A tryptophan, set among other aromatic side chains on a mostly helical surface, is the landmark of this site. The target is a Nif11 domain-containing protein from Desulfovibrionaceae, possibly just one domain of it, and the binder is a nanobody. Every structure and binding effect here is computed, not measured.

Target sequence: MSIDDALAYMKRMREDPAFRTQVQALHDGDDQDAAWAFVKEQGYEFNFSEFLQAQQEDMESLTLATPQ

Starting nanobody: QVQLVESGGGSVQAGGSLRLSCAASGSTENILSMGWFRQAPGKEREGVAALLRSSGSTYYADSVKGRFTVSLDNAKNTVYLQMNSLKPEDTALYYCAAWVILSYDGRPSGFFFYWGQGTQVTVSA

Modelled complex:
């Protein structure tokens, strides 16, 4: 459970089409919690606030990119 | 589900301007953030600009800061990238991207990421 877990999840969702498809398929099923439970089972444990913080950190890394 | 469609790419000479558009459709009320990435041939895809919908905050890669402006038209669910003072090194395939959160019964049920198809920008010396 951490902001680091949220960052790792965000990277995987950007880079792994099969993972994105699986998360979507679980959400589309009968169990509304299945996608979230699968994400936690994969080792990504975070809450909504930690996701928002991770998103902001991810975006702020753009401003820390290489010198001109 | 959210679908993203980019437009506005093309060819310009160095010093020119282009405006990219990314129209979002589907469950757009659930979009948390939108952004632009780019990928030049033989290079890794890199972040260019991003916008957080809740605060309106914008973020830019240092290489485009002061030249590019990201903005959002909430009524049309469209994010724009105004690109001024273009350089040959800005040549790339530009992708729109979005984070979406879905919830039920007052709590998150999923965090989803969507890519657009990309639009080509070519800047001649």
């Amino acid at each position: 459970m951490s902001i680091d877990d949220a960052l790792a999840y965000m990277k995987r969702m950007r880079e792994d089409p099969a993972f994105r498809t699986q998360v979507q398929a679980l959400h589309d099923g009968d169990d509304q919690d299945a996608a979230w439970a699968f994400v936690k089972e994969q080792g990504y444990e975070f809450n909504f606030s930690e996701f928002l913080q991770a998103q902001q950190e991810d975006m702020e890394s753009l401003t820390l990119a290489t010198p001109q | 589900q959210v679908q993203l469609v980019e437009s506005g790419g093309g060819s310009v000479q160095a010093g020119g301007s282009l405006r990219l558009s990314c129209a979002a459709s589907g469950s757009t009320e659930n979009i948390l953030s939108m952004g632009w990435f780019r990928q030049a041939p033989g290079k890794e895809r890199e972040g260019v600009a991003a916008l957080l919908r809740s605060s309106g905050s914008t973020y830019y890669a240092d290489s485009v800061k002061g030249r590019f402006t990201v903005s959002l038209d909430n009524a049309k669910n469209t994010v724009y990238l105004q690109m001024n003072s273009l350089k040959p090194e800005d040549t790339a395939l530009y992708y729109c991207a979005a984070w979406v959160i879905l919830s039920y019964d007052g709590r998150p049920s999923g965090f989803f990421f969507y890519w657009g198809q990309g639009t080509q920008v070519t800047v001649s010396a």

Numbering runs sequentially along each chain, not by an antibody scheme. Each step mutates the working design, the best nanobody so far.

Problem: Rate L102Y as positive, negative, or null for affinity.

Solution: Positive, most likely, and it enters the working design. CDR3 position 102 rests against target His27 before and after, and an aromatic ring may suit that imidazole better than leucine does. Elsewhere, binder Leu32 gains contacts while Ser109 and Tyr114 lose hydrogen bonds, so the cause may not be local.

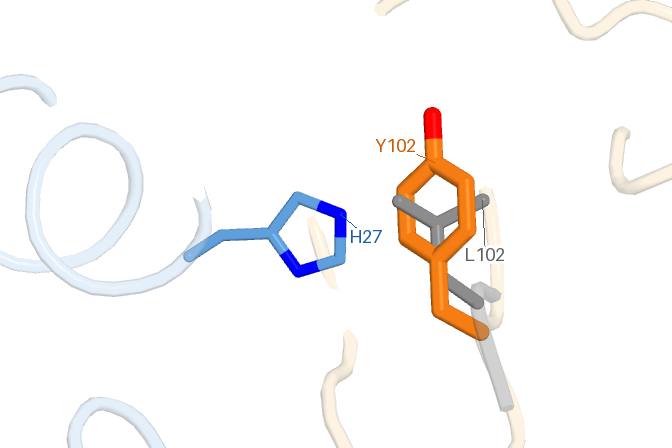
L102Y beside target His27, with the old side chain gray, the new one orange and target residues blue. In every panel, a dashed line is a polar contact in that particular model; the text follows the consensus of the predictions, so the two can differ.

Problem: Is it true that I101Y+F112I would leave binding unaffected?

Solution: No, predicted binding rises, and both CDR3 mutations are kept. Tyr101 meets target Phe48 as isoleucine did, now ring to ring. The smaller Ile112 holds target Gln24 and His27 but gives up Val23. This step alone cannot divide the credit.

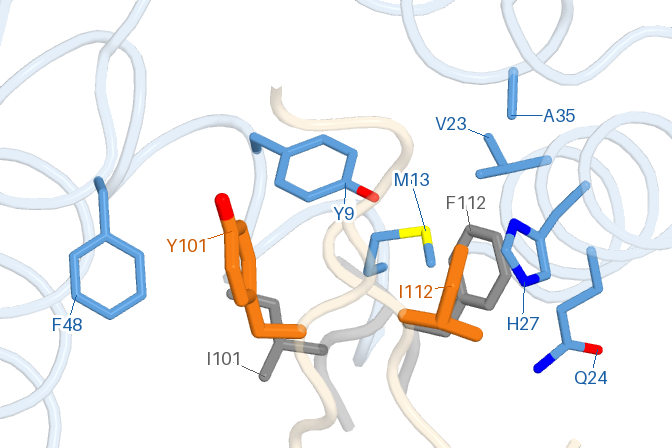
I101Y+F112I with target Val23, Gln24, His27 and Phe48.

Problem: Label L52P+Y102W+Y114P as gain, loss, or neutral for binding.

Solution: A large predicted loss, with no reliable placement of the binder. CDR2 Leu52 had lain against target Gln55, Gln56 and Met59, while in CDR3 Tyr102 met target His27 and Tyr114 grazed Gln24. The prolines may distort their loops, though the tryptophan cannot be cleared.

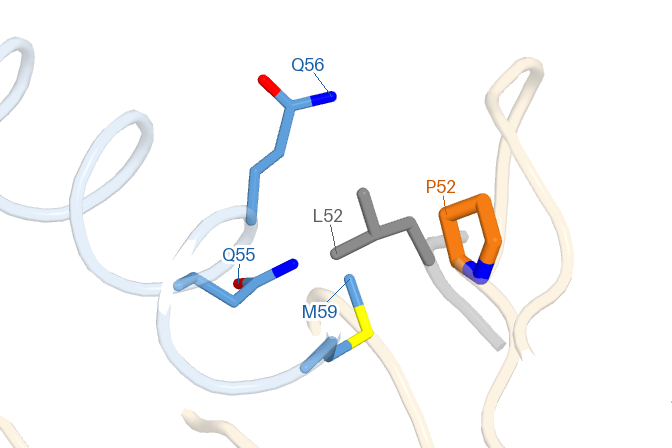
L52P near target Gln55, Gln56 and Met59.

Problem: W99D+S109T: good idea or bad idea for binding?

Solution: Bad idea; predicted binding drops steeply and the docking becomes uncertain. CDR3 Trp99 had covered target Tyr9, Met10, Met13 and Phe51, whereas Ser109 only skimmed the surface. A small, charged aspartate facing that greasy patch is the likelier culprit.

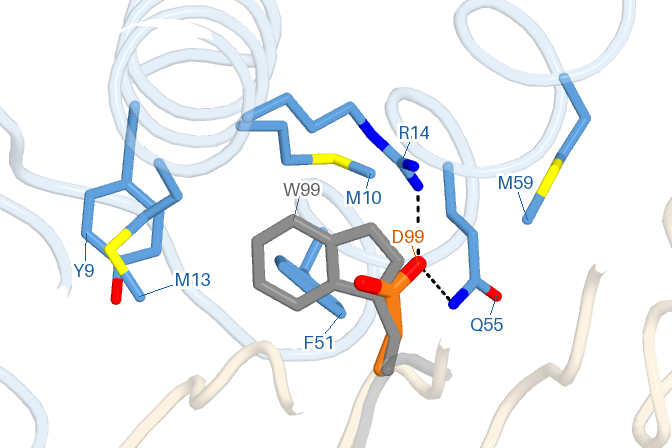
W99D with target Tyr9, Met10, Met13 and Phe51.

Problem: Does F111Y reduce affinity for the target?

Solution: No, it is predicted to raise it, and joins the working design. This CDR3 ring stays among target Trp36, Phe46, Phe48 and Phe51, and its backbone still hydrogen-bonds to target Tyr9. A new hydrogen bond reaches the backbone of Phe48, suggesting that the hydroxyl finds a partner without disturbing the fit.

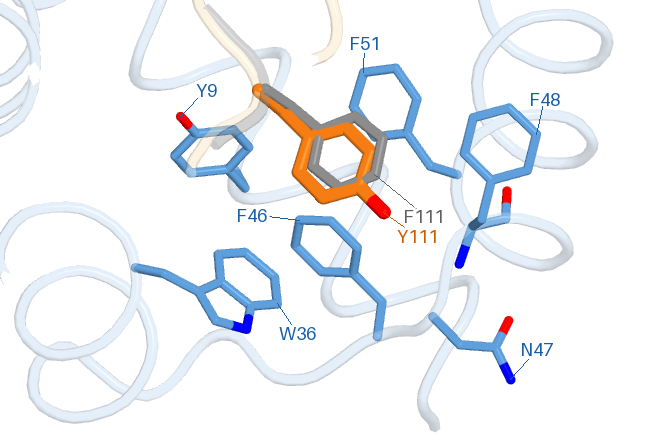
F111Y among target Tyr9, Trp36, Phe46, Phe48 and Phe51.

Problem: Would A50Y hurt the binder's grip?

Solution: No, modelled binding holds about steady, and Ala50 stays. Tyrosine at this CDR2 position touches target Met59 as alanine did, but binder Leu52 loses that methionine. The bulk seems to trade one contact for another.

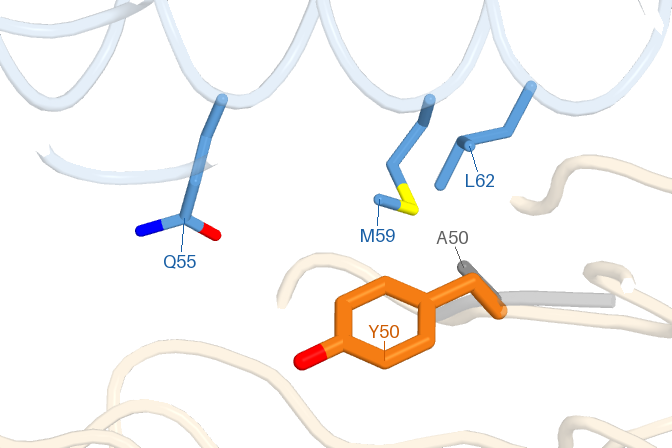
A50Y near target Gln55, Met59 and Leu62.

Problem: Rate S33Q+Y101I+I112V as positive, negative, or null.

Solution: Strongly negative, by prediction. In CDR1, Gln33 preserves serine's hydrogen bond to target Gln55 and adds contact with Met59. Ile101 and Val112 keep their partners, while binder Pro108 leaves target Trp36. Shrinking both CDR3 side chains may loosen the loop, but the contacts hardly explain so large a drop.

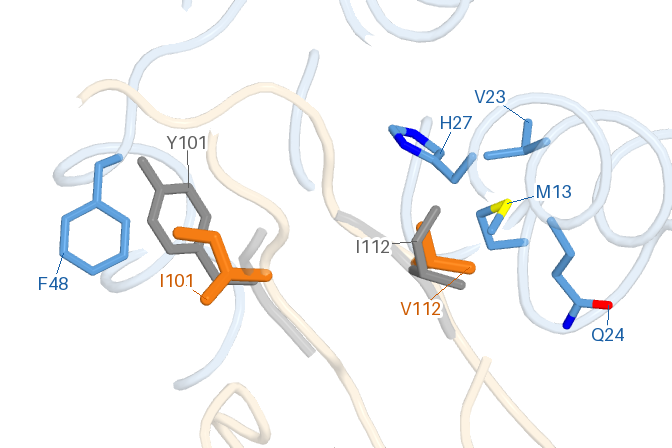
Y101I and I112V with target Gln24, His27 and Phe48.

Problem: Is it true that I112F+F113V would leave binding unaffected?

Solution: No, computed binding falls sharply and the binder shifts position. CDR3 Phe113 had lain against target Met13 and Arg14; valine only brushes Pro67, and Phe112 now reaches Met13. Framework Phe37 also loses target Arg14. Since earlier designs tolerated Phe112, the missing ring at 113 is the stronger suspect.

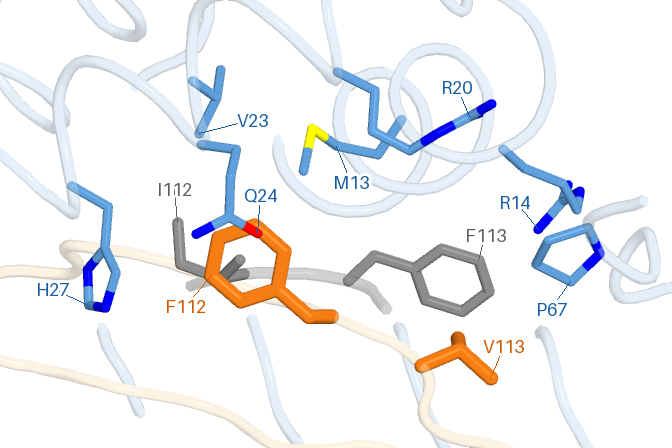
I112F+F113V with target Met13, Arg14, Gln24, His27 and Pro67.

Problem: Label A50R+L51F as gain, loss, or neutral.

Solution: Neutral in the prediction, so neither CDR2 mutation is kept. Arg50 extends past target Met59 to Leu62, while binder position 51 scarcely reaches Met59 with either side chain. This part of the interface appears to have room for bulk without rewarding it.

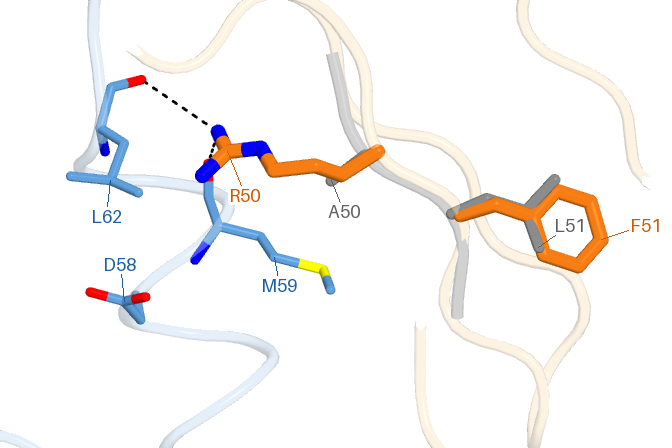
A50R+L51F near target Asp58, Met59 and Leu62.

Problem: L32V+L51V: good idea or bad idea?

Solution: Neither, really; predicted binding holds and the working design stands. In CDR1, Val32 retains target Phe51 but lets go of Phe48, and binder position 51 remains peripheral. A smaller hydrophobic residue seems sufficient at 32.

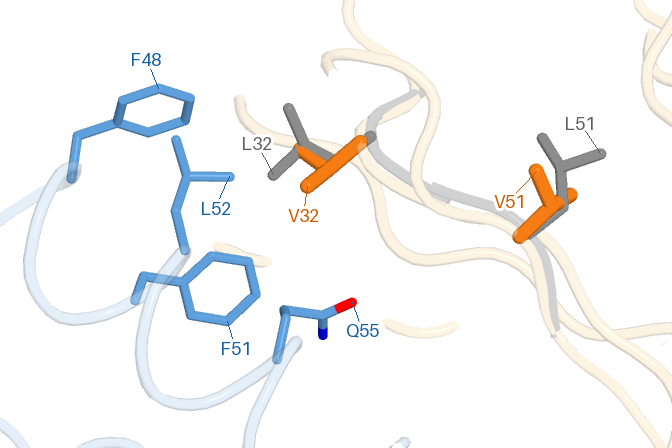
L32V+L51V with target Phe48, Phe51, Leu52 and Gln55.

Problem: Does S109H reduce affinity?

Solution: Yes, it is predicted to, and Ser109 stays. Serine in this CDR3 position only skims target His27, Gln32, Ala35 and Trp36, while histidine leans on Gln32 and hydrogen-bonds to its backbone. The added contacts do not explain the decline; perhaps the rigid ring fits awkwardly.

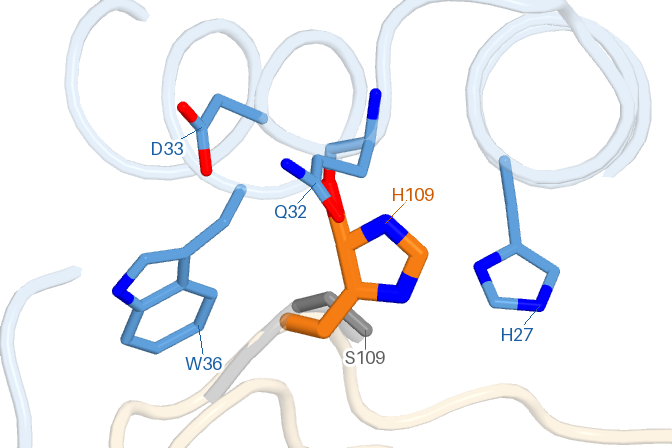
S109H with target His27, Gln32, Asp33 and Trp36.

Problem: Would Y104Q+Y111Q+Y114M hurt the binder's grip?

Solution: Yes, it is expected to weaken it greatly, and no trustworthy complex emerges. These CDR3 tyrosines had met target Gln32, the cluster around Trp36 and, faintly, Gln24, respectively. Replacing the well-surrounded ring at 111 with polar glutamine probably costs most, although it is not tested alone.

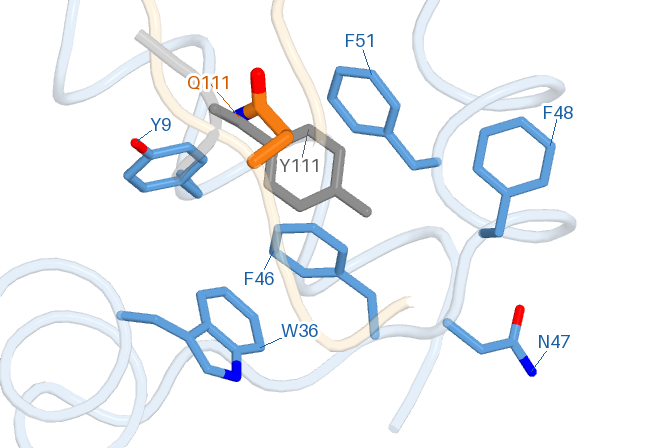
Y111Q among target Tyr9, Trp36, Phe46, Phe48 and Phe51.

Problem: Rate L32Y+Y104A as positive, negative, or null.

Solution: Very negative, most likely, with the binder's position unresolved. Tyrosine may be too large where Leu32 sat against target Phe48 and Phe51, and alanine removes the ring that met target Gln32. Either could be responsible.

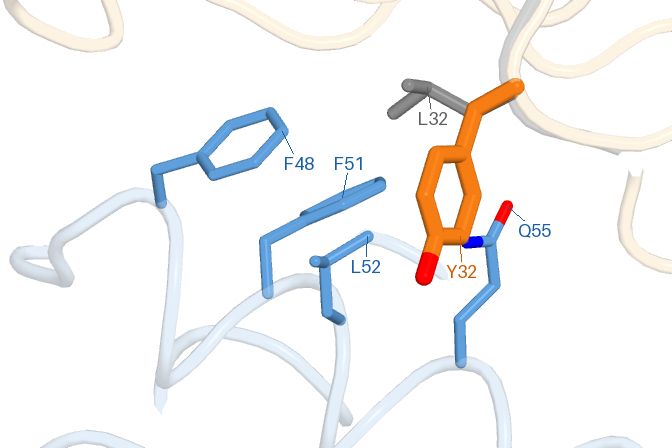
L32Y laid onto the earlier design's pose, with target Phe48, Phe51, Leu52 and Gln55.

Problem: Is it true that Y101I would leave binding unaffected?

Solution: No, predicted binding drops. Isoleucine still touches target Phe48 and adds Phe51, but binder Leu32 loses Phe48 and Pro108 loses target Trp36. This lone reversal supports Tyr101, perhaps because its ring helps seat the neighbouring binder residues.

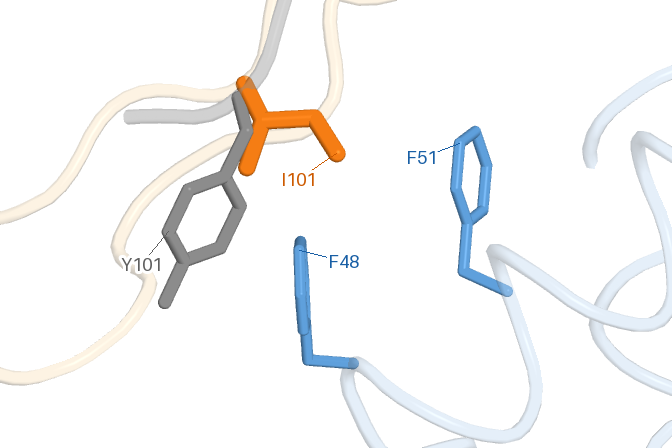
Y101I beside target Phe48 and Phe51.

Problem: Label S54R+S109R+I112L as gain, loss, or neutral.

Solution: A predicted gain, and all three are carried forward. Arg109 lies along target His27 and Gln32 and hydrogen-bonds to the His27 backbone, perhaps helped by a flexibility that histidine lacks. Leu112 regains target Val23, while CDR2 Arg54 just grazes target Phe48 and Leu52. Binder Tyr114 also recovers its hydrogen bond to target Gln24. No single mutation can claim the improvement.

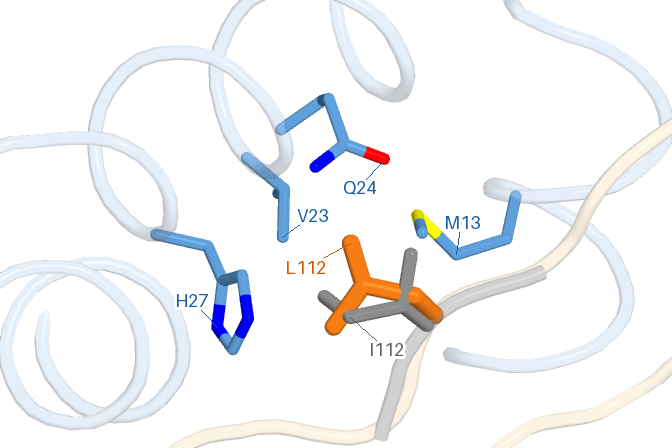
I112L with target Met13, Val23, Gln24 and His27.

Problem: L32T+Y59F+Y104G: good idea or bad idea?

Solution: Bad idea; modelled affinity falls a long way. Thr32 keeps leucine's partners and adds a hydrogen bond to target Gln55, and CDR2 Phe59 still meets target Met59 and Glu60. Gly104, however, loses target Gln32, and Arg109 trades target His27 for a salt bridge with Asp33. Removing the ring at 104 may unsettle CDR3.

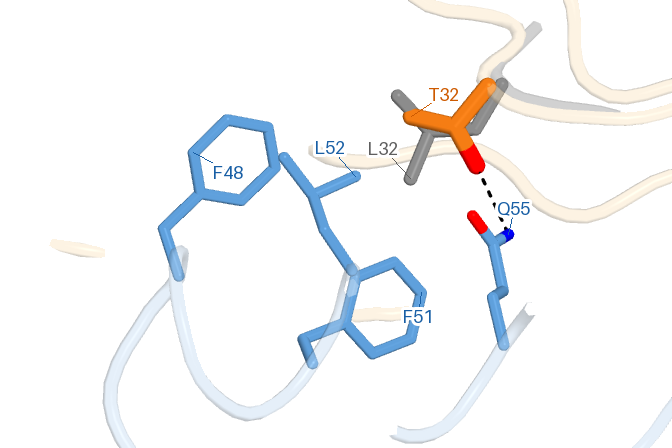
L32T with target Phe48, Phe51, Leu52 and Gln55.

Problem: Does L52T+L112S reduce affinity?

Solution: Yes, heavily, in the prediction. Binder Thr52 keeps target Met59 but loses Gln55. Ser112 exchanges leucine's contacts with target Val23, Gln24 and His27 for a hydrogen bond to Gln24, and binder Tyr101 and Pro108 slip off their aromatic partners. Small polar groups seem poor substitutes for these leucines.

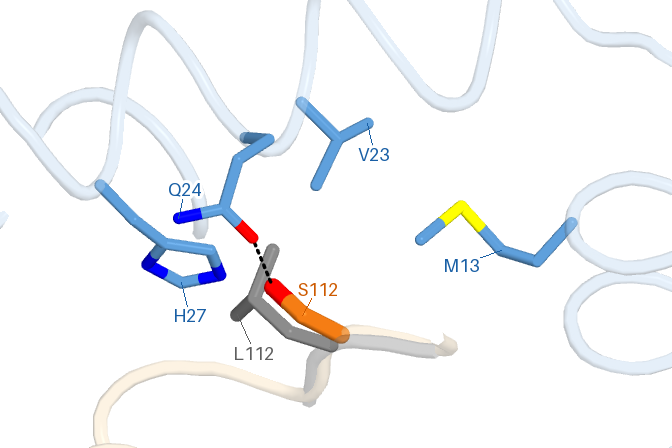
L112S with target Met13, Val23, Gln24 and His27.

Problem: Would L32Y+R54G hurt the binder's grip?

Solution: Yes, computed binding weakens greatly. Tyr32 keeps target Phe48 but loses Phe51, and Gly54 gives up arginine's faint contacts. Both variants with Tyr32 fare badly, hinting at crowding, although glycine could also loosen CDR2.

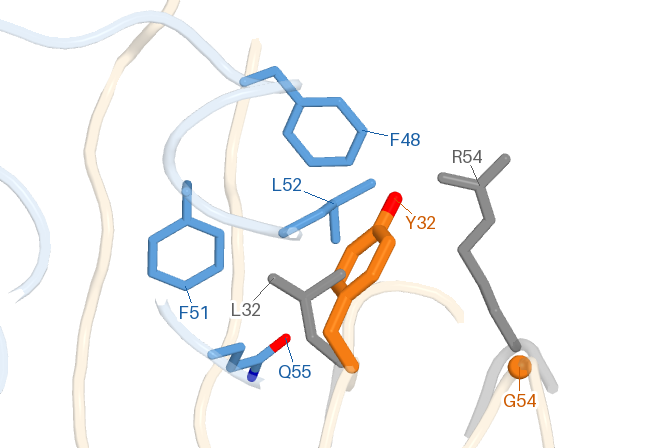
L32Y+R54G with target Phe48, Phe51, Leu52 and Gln55.

The best design overall carries S54R+I101Y+L102Y+S109R+F111Y+F112L. It is predicted to bind far better than the starting nanobody, with a confidently modelled interface.

Final nanobody: QVQLVESGGGSVQAGGSLRLSCAASGSTENILSMGWFRQAPGKEREGVAALLRRSGSTYYADSVKGRFTVSLDNAKNTVYLQMNSLKPEDTALYYCAAWVYYSYDGRPRGYLFYWGQGTQVTVSA

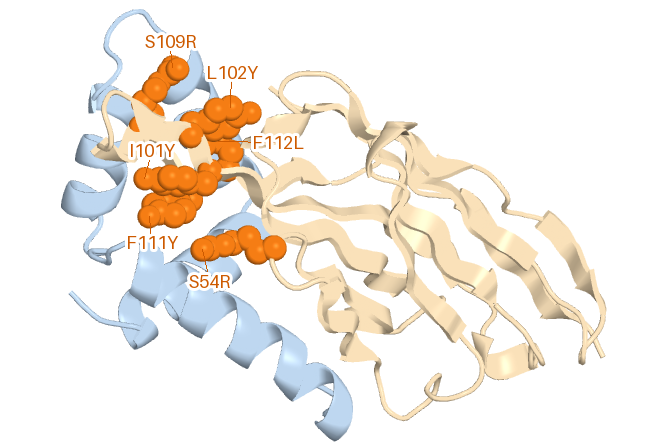
The final complex, with the target pale blue, the binder pale orange and side chains that differ from the start as orange spheres.

The predictions favor a CDR3 rich in aromatic side chains. Single mutations support Tyr111 in the cluster around target Trp36, with a hydrogen bond to the Phe48 backbone, Tyr101 against target Phe48, and Tyr102 against target His27. Combined mutations suggest keeping Trp99 over target Tyr9, Met10, Met13 and Phe51, Phe113 by target Met13 and Arg14, and Tyr104 by target Gln32.

Around these rings, the models favor medium-sized hydrophobic residues: leucine or valine at binder position 32, leucine at 52 beside target Met59, and leucine or isoleucine at 112 beside target Gln24 and His27. Arginine appears to suit binder position 109, while 50 and 51 tolerate change without benefit. Histidine at 109 is disfavored, as are, on less direct evidence, tyrosine at 32, prolines at 52 and 114, and small or polar replacements for the rings and leucines. An extra hydrogen bond is no guarantee of better predicted binding, especially when it comes at the expense of hydrophobic contact.